User: The target is a YmaF family protein from Paenibacillus: MKIPVTGFIIDSGEDDSLHSHKLFITSWDGSSRQTHIHSISGMTTVNDGHDHQYVNWTAPAPTGVPHTHNYRTVTFVSQGHTHTIQGTTGPAIALPNGGHYHVFEGVTTVDGRNPHSHGYSGRTGVDVSSM

The starting minibinder is: QHLRFTFITPEGSYMIDANDPKYKKDAEELLKVIDKLEKKYGPDALEKAPEKALEKFLKIVQKLLKKIQ

The two are predicted to dock like this:
């Protein structure tokens, strides 16, 4: 089996923020091209009388060229269940002082005792590279 | 506060709670391996250690990924 991981992060989950203690990102395709990731977090819409928080990181993408990021995360439990958030961000949006972010939006998977889904949208955090 | 591990793959990122009973034994083993690597190669050992020294780390990561998937 090929090496299944191109990065590893240890985070504190304090106050729903991602605070990396260790960050390791490699080139998974054997190239020397630098890659980066973004934090992805927020709250879903309120549906079926509740919402869900989500906190994760995007998949890596090449630095310095036009790109998007794939993402997949499972929400926190609310009302005894979770949903999956999965999709692809929009393109990079440059920040005035350097770095960039992406916009994301979508609809979760259906779950819950009463089958339902939630909308989600937001901005990623700024790009993060390994040291 | 929860200690969370994130495994980054080309398809996306998978996050686990290191204290979740499903993952706790393997997560504790992974932390021990990381500690040994850092003692030998310094605080950035995961980036600086030779590939051969990372073999145990990667095996435990693969084990955890199988449990997630």
């Amino acid at each position: 089996m090929k090496i299944p991981v191109t990065g590893f992060i240890i985070d504190s989950g304090e106050d729903d923020s991602l605070h990396s203690h260790k960050l390791f990102i490699t080139s998974w395709d054997g190239s020397s091209r630098q890659t980066h990731i973004h934090s992805i977090s927020g709250m879903t819409t309120v549906n079926d009388g509740h919402d869900h928080q989500y906190v994760n990181w995007t998949a890596p993408a090449p630095t310095g060229v036009p790109h998007t990021h794939n993402y997949r995360t499972v929400t926190f439990v609310s009302q005894g269940h979770t949903h999956t958030i999965q999709g692809t961000t929009g393109p990079a949006i440059a920040l005035p002082n350097g770095g960039h972010y992406h916009v994301f939006e979508g609809v979760t998977t259906v779950d819950g005792r009463n089958p339902h889904s939630h909308g989600y949208s937001g901005r990623t955090g700024v790009d993060v590279s390994s040291m | 506060q929860h200690l969370r591990f994130t495994f980054i793959t080309p398809e996306g990122s998978y996050m686990i709670d290191a204290n979740d009973p499903k993952y706790k034994k393997d997560a504790e083993e992974l932390l021990k391996v990381i500690d040994k690597l850092e003692k030998k190669y310094g605080p950035d050992a995961l980036e600086k250690a030779p590939e051969k020294a990372l073999e145990k780390f990667l095996k435990i990561v693969q084990k955890l990924l199988k449990k997630i998937q």

Expert: Every structure and binding outcome here is a prediction, with no experimental measurement behind it.

User: Binder S13, in strand 2, hydrogen-bonds with target N56, W57 and T58 and rests against W57. Does S13->N strengthen binding?

Expert: No, predicted binding gets weaker. The variant has no reliable bound pose, so its contacts are unknown. Asparagine may be too bulky this close to the target backbone.

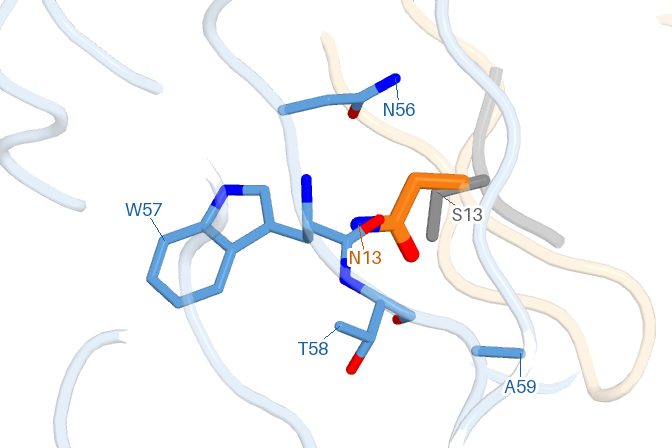
S13->N is overlaid on the parent pose near target N56, W57 and T58, with the old side chain gray, the new one orange and target residues blue. These views use one predicted model apiece and draw its polar contacts as dashes; the text follows the consensus of the predictions, so the two can differ.

User: Following S13->D, which replaces the same serine, how does the binder compare with the parent sequence?

Expert: It is predicted to bind worse, again without a trustworthy pose. Aspartate and asparagine are similar in size, suggesting that crowding matters more than charge.

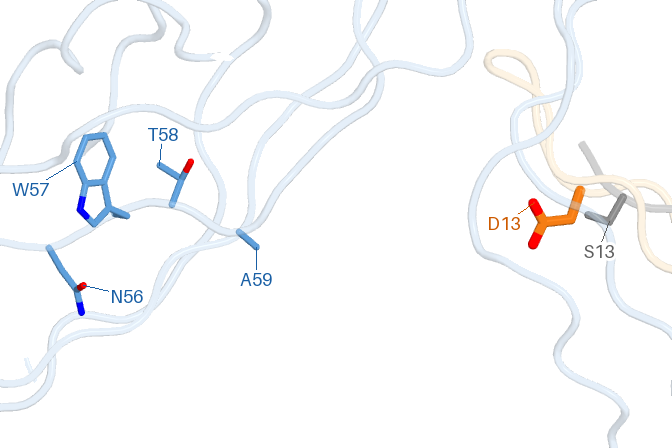
S13->D is shown near target N56, W57, T58 and A59.

User: Binder E51, in helix 2, only grazes target I3. Suppose E51->K were introduced. What would happen to binding?

Expert: Little change is predicted, so the parent sequence stays. The lysine hydrogen-bonds to the backbone of target W28, and binder R4 gains a salt bridge with target D11. These polar contacts may only repay the cost of displacing water.

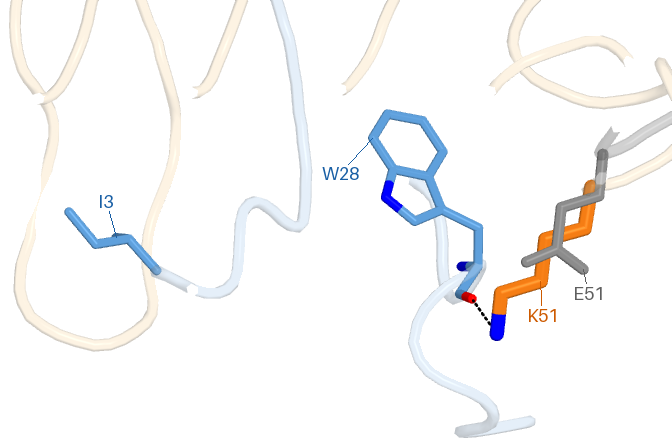
E51->K is shown with target I3 and W28.

User: Binder Q62 and L65, in helix 2, both lean on target P4. Characterise the binding outcome of Q62->N with L65->Y.

Expert: Improved predicted binding, and this variant becomes the parent sequence. Binder N62 meets target I3, while Y65 covers target P4 and V5. Elsewhere, binder R4 gains the salt bridge to target D11, and binder S13 loses its bond to target T58. The broad ring plausibly suits this nonpolar stretch, but neither edit can be credited alone.

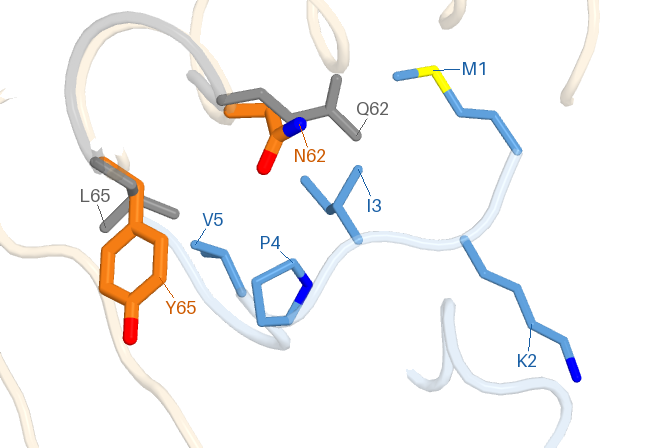
Q62->N and L65->Y are shown with target I3, P4 and V5.

User: Binder M15, in strand 2, lies against target N56. Describe the predicted binding consequence of the M15->Q variant.

Expert: None. Glutamine keeps that contact and hydrogen-bonds to target N56 and the V55 backbone. However, binder R4 loses its packing against target D11 and G13, which may offset the gain. The parent sequence is unchanged.

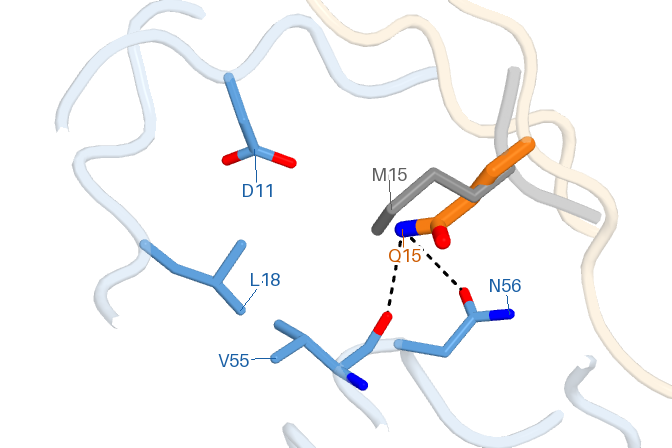
M15->Q is shown with target D11, L18, V55 and N56.

User: Binder Q1, at the chain's start, has no lasting target contact, while F7, in strand 1, touches target V5 and F8. Up, down, or flat: binding after Q1->H with F7->P?

Expert: Sharply down in the prediction, with no dependable pose. Proline removes the aromatic ring and tends to disrupt strands, making it the likelier cause, though the two edits are not separated.

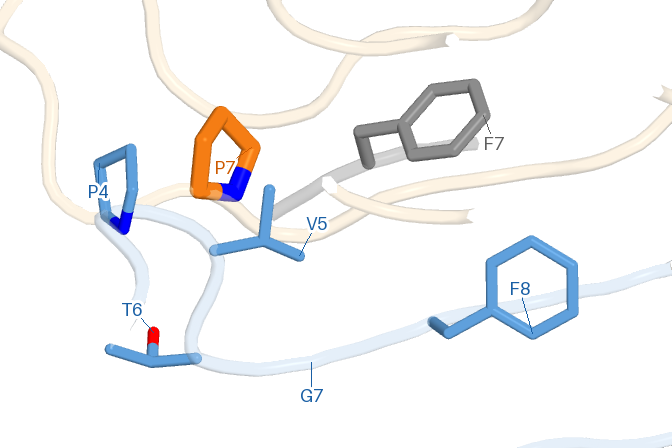
F7->P is overlaid on the parent pose beside target P4 through F8.

User: In the parent sequence, binder S13 hydrogen-bonds to target N56 and the W57 backbone. Does S13->G strengthen binding?

Expert: Yes, it greatly strengthens predicted binding and is carried forward. The glycine backbone bonds to target N56 and the W57 backbone. Binder I8 also gains packing against target W57, and binder E11 pairs backbones with target R72. Since asparagine and aspartate both hurt, removing the side chain probably lets the chains fit more closely.

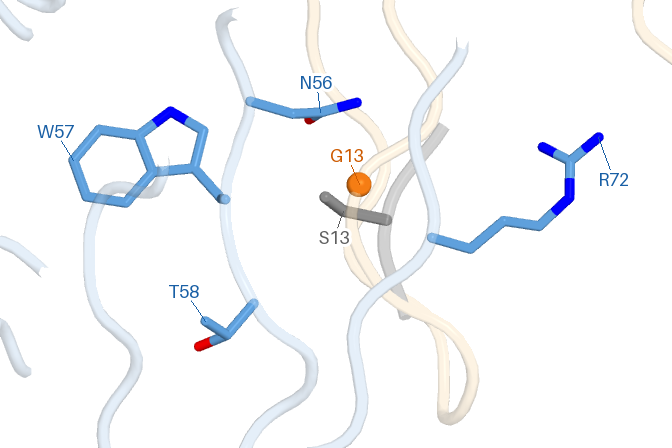
S13->G is shown with target N56, W57, T58 and R72.

User: Binder F57, in helix 2, nestles against target F8 and F24. Following F57->W, how does the binder compare with the parent sequence?

Expert: It is predicted to bind worse. Tryptophan keeps target F8 but trades F24 for W28. The larger ring may fit poorly between the two target phenylalanines.

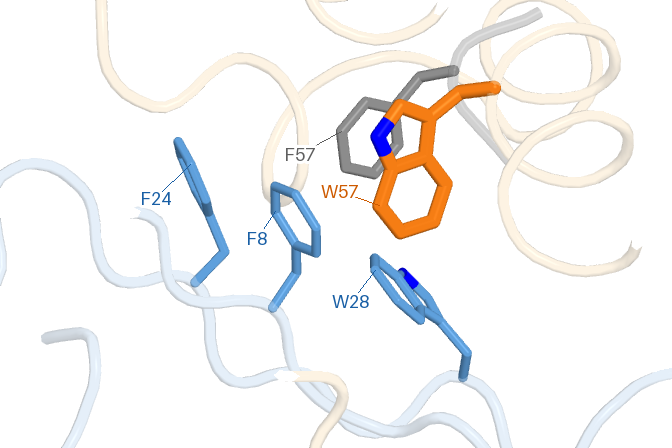
F57->W is shown with target F8, F24 and W28.

User: Binder L30, in helix 1, also touches target F8. Suppose L30->V were introduced. What would happen to binding?

Expert: Little change is expected, and leucine stays. Valine still reaches target F8, so a smaller hydrophobic side chain seems sufficient here.

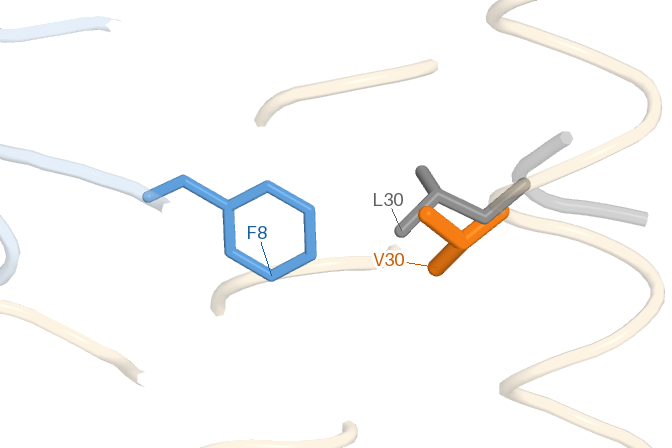
L30->V is shown with target F8.

User: Binder E38, in helix 1, forms a salt bridge with target K22, and binder L58, in helix 2, contacts target W28. Characterise the binding outcome of E38->H with L58->Y.

Expert: Severely impaired binding is predicted. Histidine gives up the salt bridge and rests on target F24, while tyrosine remains against target W28. Binder L3 also loses target I10. The missing charge pair or the bulkier ring could be responsible, and this variant cannot distinguish them.

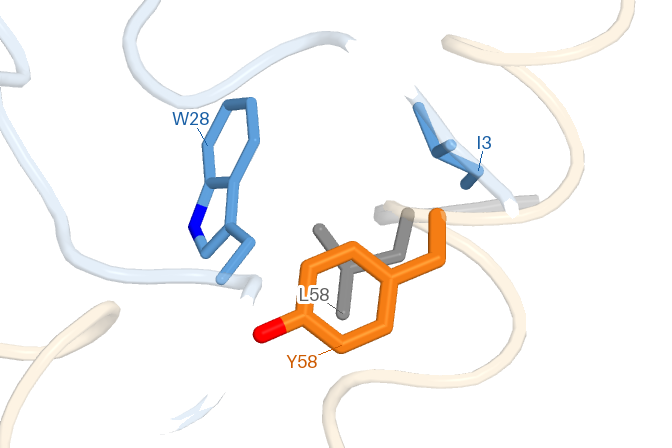
L58->Y is shown with target I3 and W28.

User: Return to binder F57, against target F8 and F24. Describe the predicted binding consequence of the F57->L variant.

Expert: Decline. The drop is large: leucine holds no stable target contact, and binder L3 shifts from target I10 to S12. Hydrophobicity alone appears insufficient without the reach and flat face of the ring.

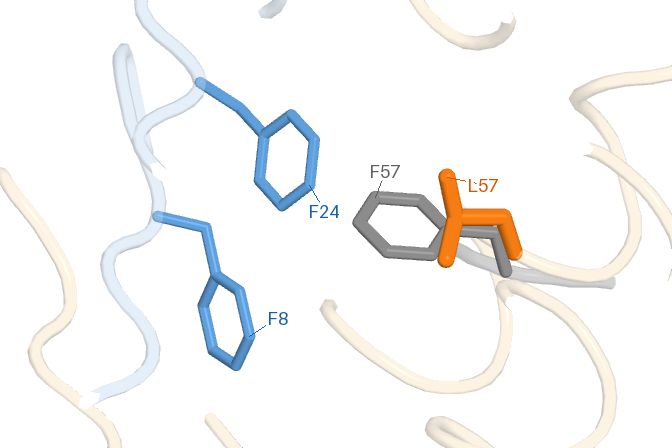
F57->L is shown with target F8 and F24.

User: Binder L3, in strand 1, sits against target I10. Up, down, or flat: binding after L3->F?

Expert: Flat, as modelled, so the edit is not kept. Phenylalanine touches both target I10 and S12, while binder Y14 loses target R72. The gain and loss may cancel.

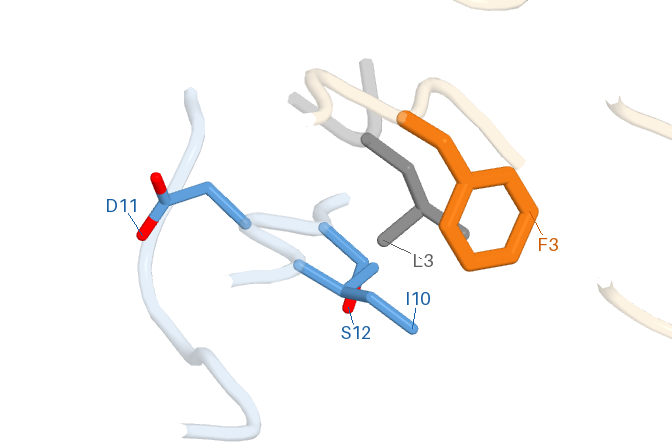
L3->F is shown with target I10, D11 and S12.

User: Binder M15 still lies against target N56. Does M15->Q strengthen binding in the current parent sequence?

Expert: Yes, it strengthens predicted binding, and this variant becomes the parent sequence. The amide again hydrogen-bonds to target N56 and the V55 backbone, now without losses at binder R4. Only S13->G separates this from the earlier, neutral M15->Q variant, so the nearby glycine may position the strand to profit from those bonds.

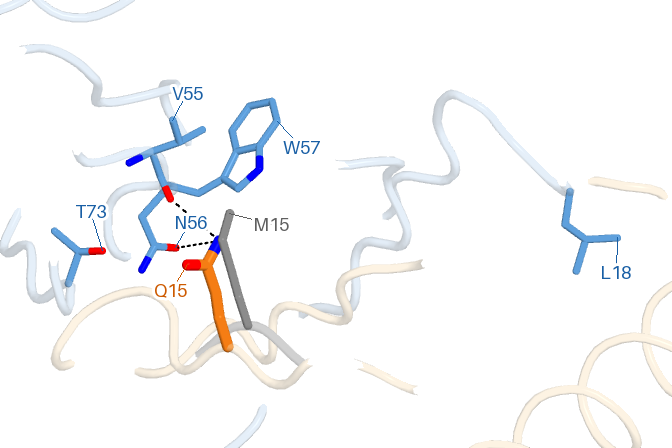
M15->Q is shown with target V55, N56, W57 and T73.

User: Binder E47, in a loop, touches target F24 and hydrogen-bonds to target S130. Following E47->D, how does the binder compare with the parent sequence?

Expert: It is predicted to bind comparably, and glutamate stays. The shorter aspartate merely brushes target F24, I25 and S130, while binder T9 gains contact with target V5. The lost hydrogen bond probably contributes little.

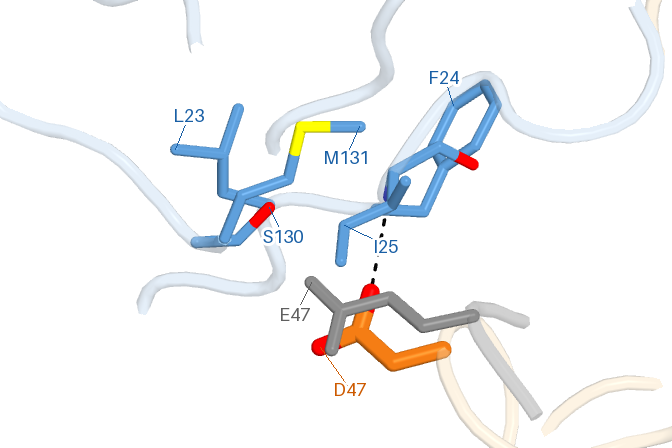
E47->D is shown with target F24, I25 and S130.

User: Binder F7 rests on target V5 and F8. Suppose F7->E were introduced. What would happen to binding?

Expert: It would be expected to weaken greatly, and no credible pose emerges. A charge is probably costly on this nonpolar patch. The proline-containing variant also lacks the ring, consistent with a need for hydrophobic packing here.

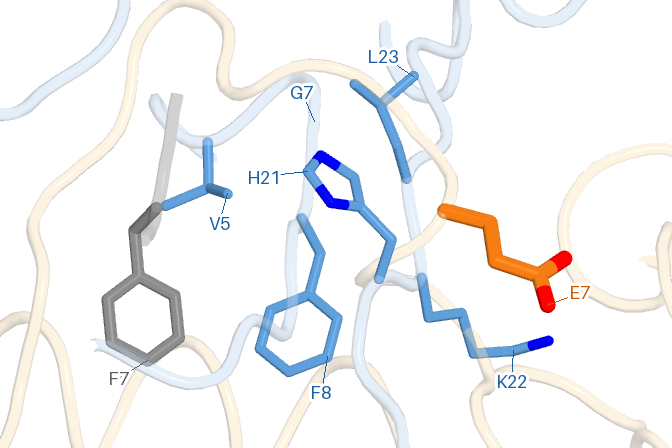
F7->E is overlaid on the parent pose near target V5, G7 and F8.

User: Consider binder F57 again, with its contacts to target F8 and F24. Characterise the binding outcome of F57->H.

Expert: Strongly impaired predicted binding. Histidine leaves both phenylalanines for target W28, and binder E47 loses its hydrogen bond to target S130. Taken with tryptophan and leucine, this suggests that the site prefers a nonpolar ring of phenylalanine's size.

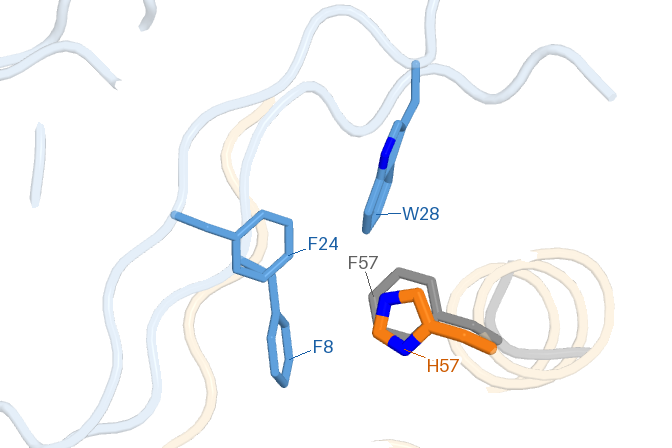
F57->H is shown with target F8, F24 and W28.

User: Which design is best overall?

Expert: The variant carrying S13->G, M15->Q, Q62->N and L65->Y, which has a confidently modelled interface and is predicted to bind far better than the start: QHLRFTFITPEGGYQIDANDPKYKKDAEELLKVIDKLEKKYGPDALEKAPEKALEKFLKIVNKLYKKIQ

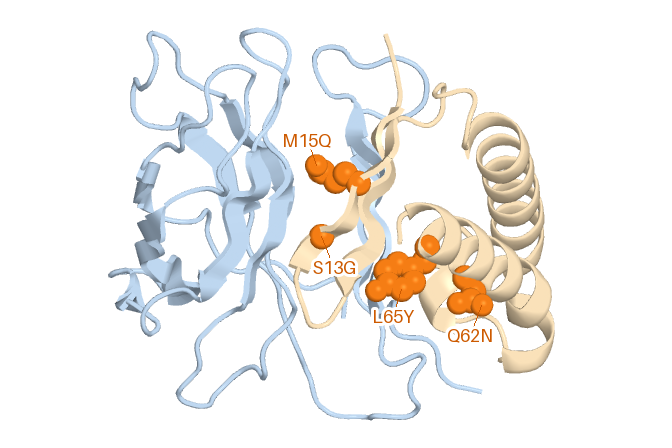
The final complex is shown with the target pale blue, the binder pale orange and the side chains that differ from the start as orange spheres.

User: What does this target want from a binder?

Expert: The predictions favor backbone pairing supported by hydrophobic packing. Binder R4, T6 and I8 pair with the target strand running from T6 to D11. Alongside, binder F5, F7 and F57 surround target F8, with F57 also reaching target F24. Near target V55 to W57, the favored binder residues are glycine at 13 and, with that glycine present, a hydrogen-bonding glutamine at 15. Binder N62 and Y65 are favored as a pair against target I3 to V5.

Binder positions 3, 30, 47 and 51 tolerate the substitutions tried, without predicted gain. Keeping binder E38 opposite target K22 and binder L58 against target W28 looks prudent, although their roles are not separated. The predictions argue against side chains larger than serine at binder position 13, glutamate or probably proline at 7, and larger, polar or nonaromatic replacements for phenylalanine at 57.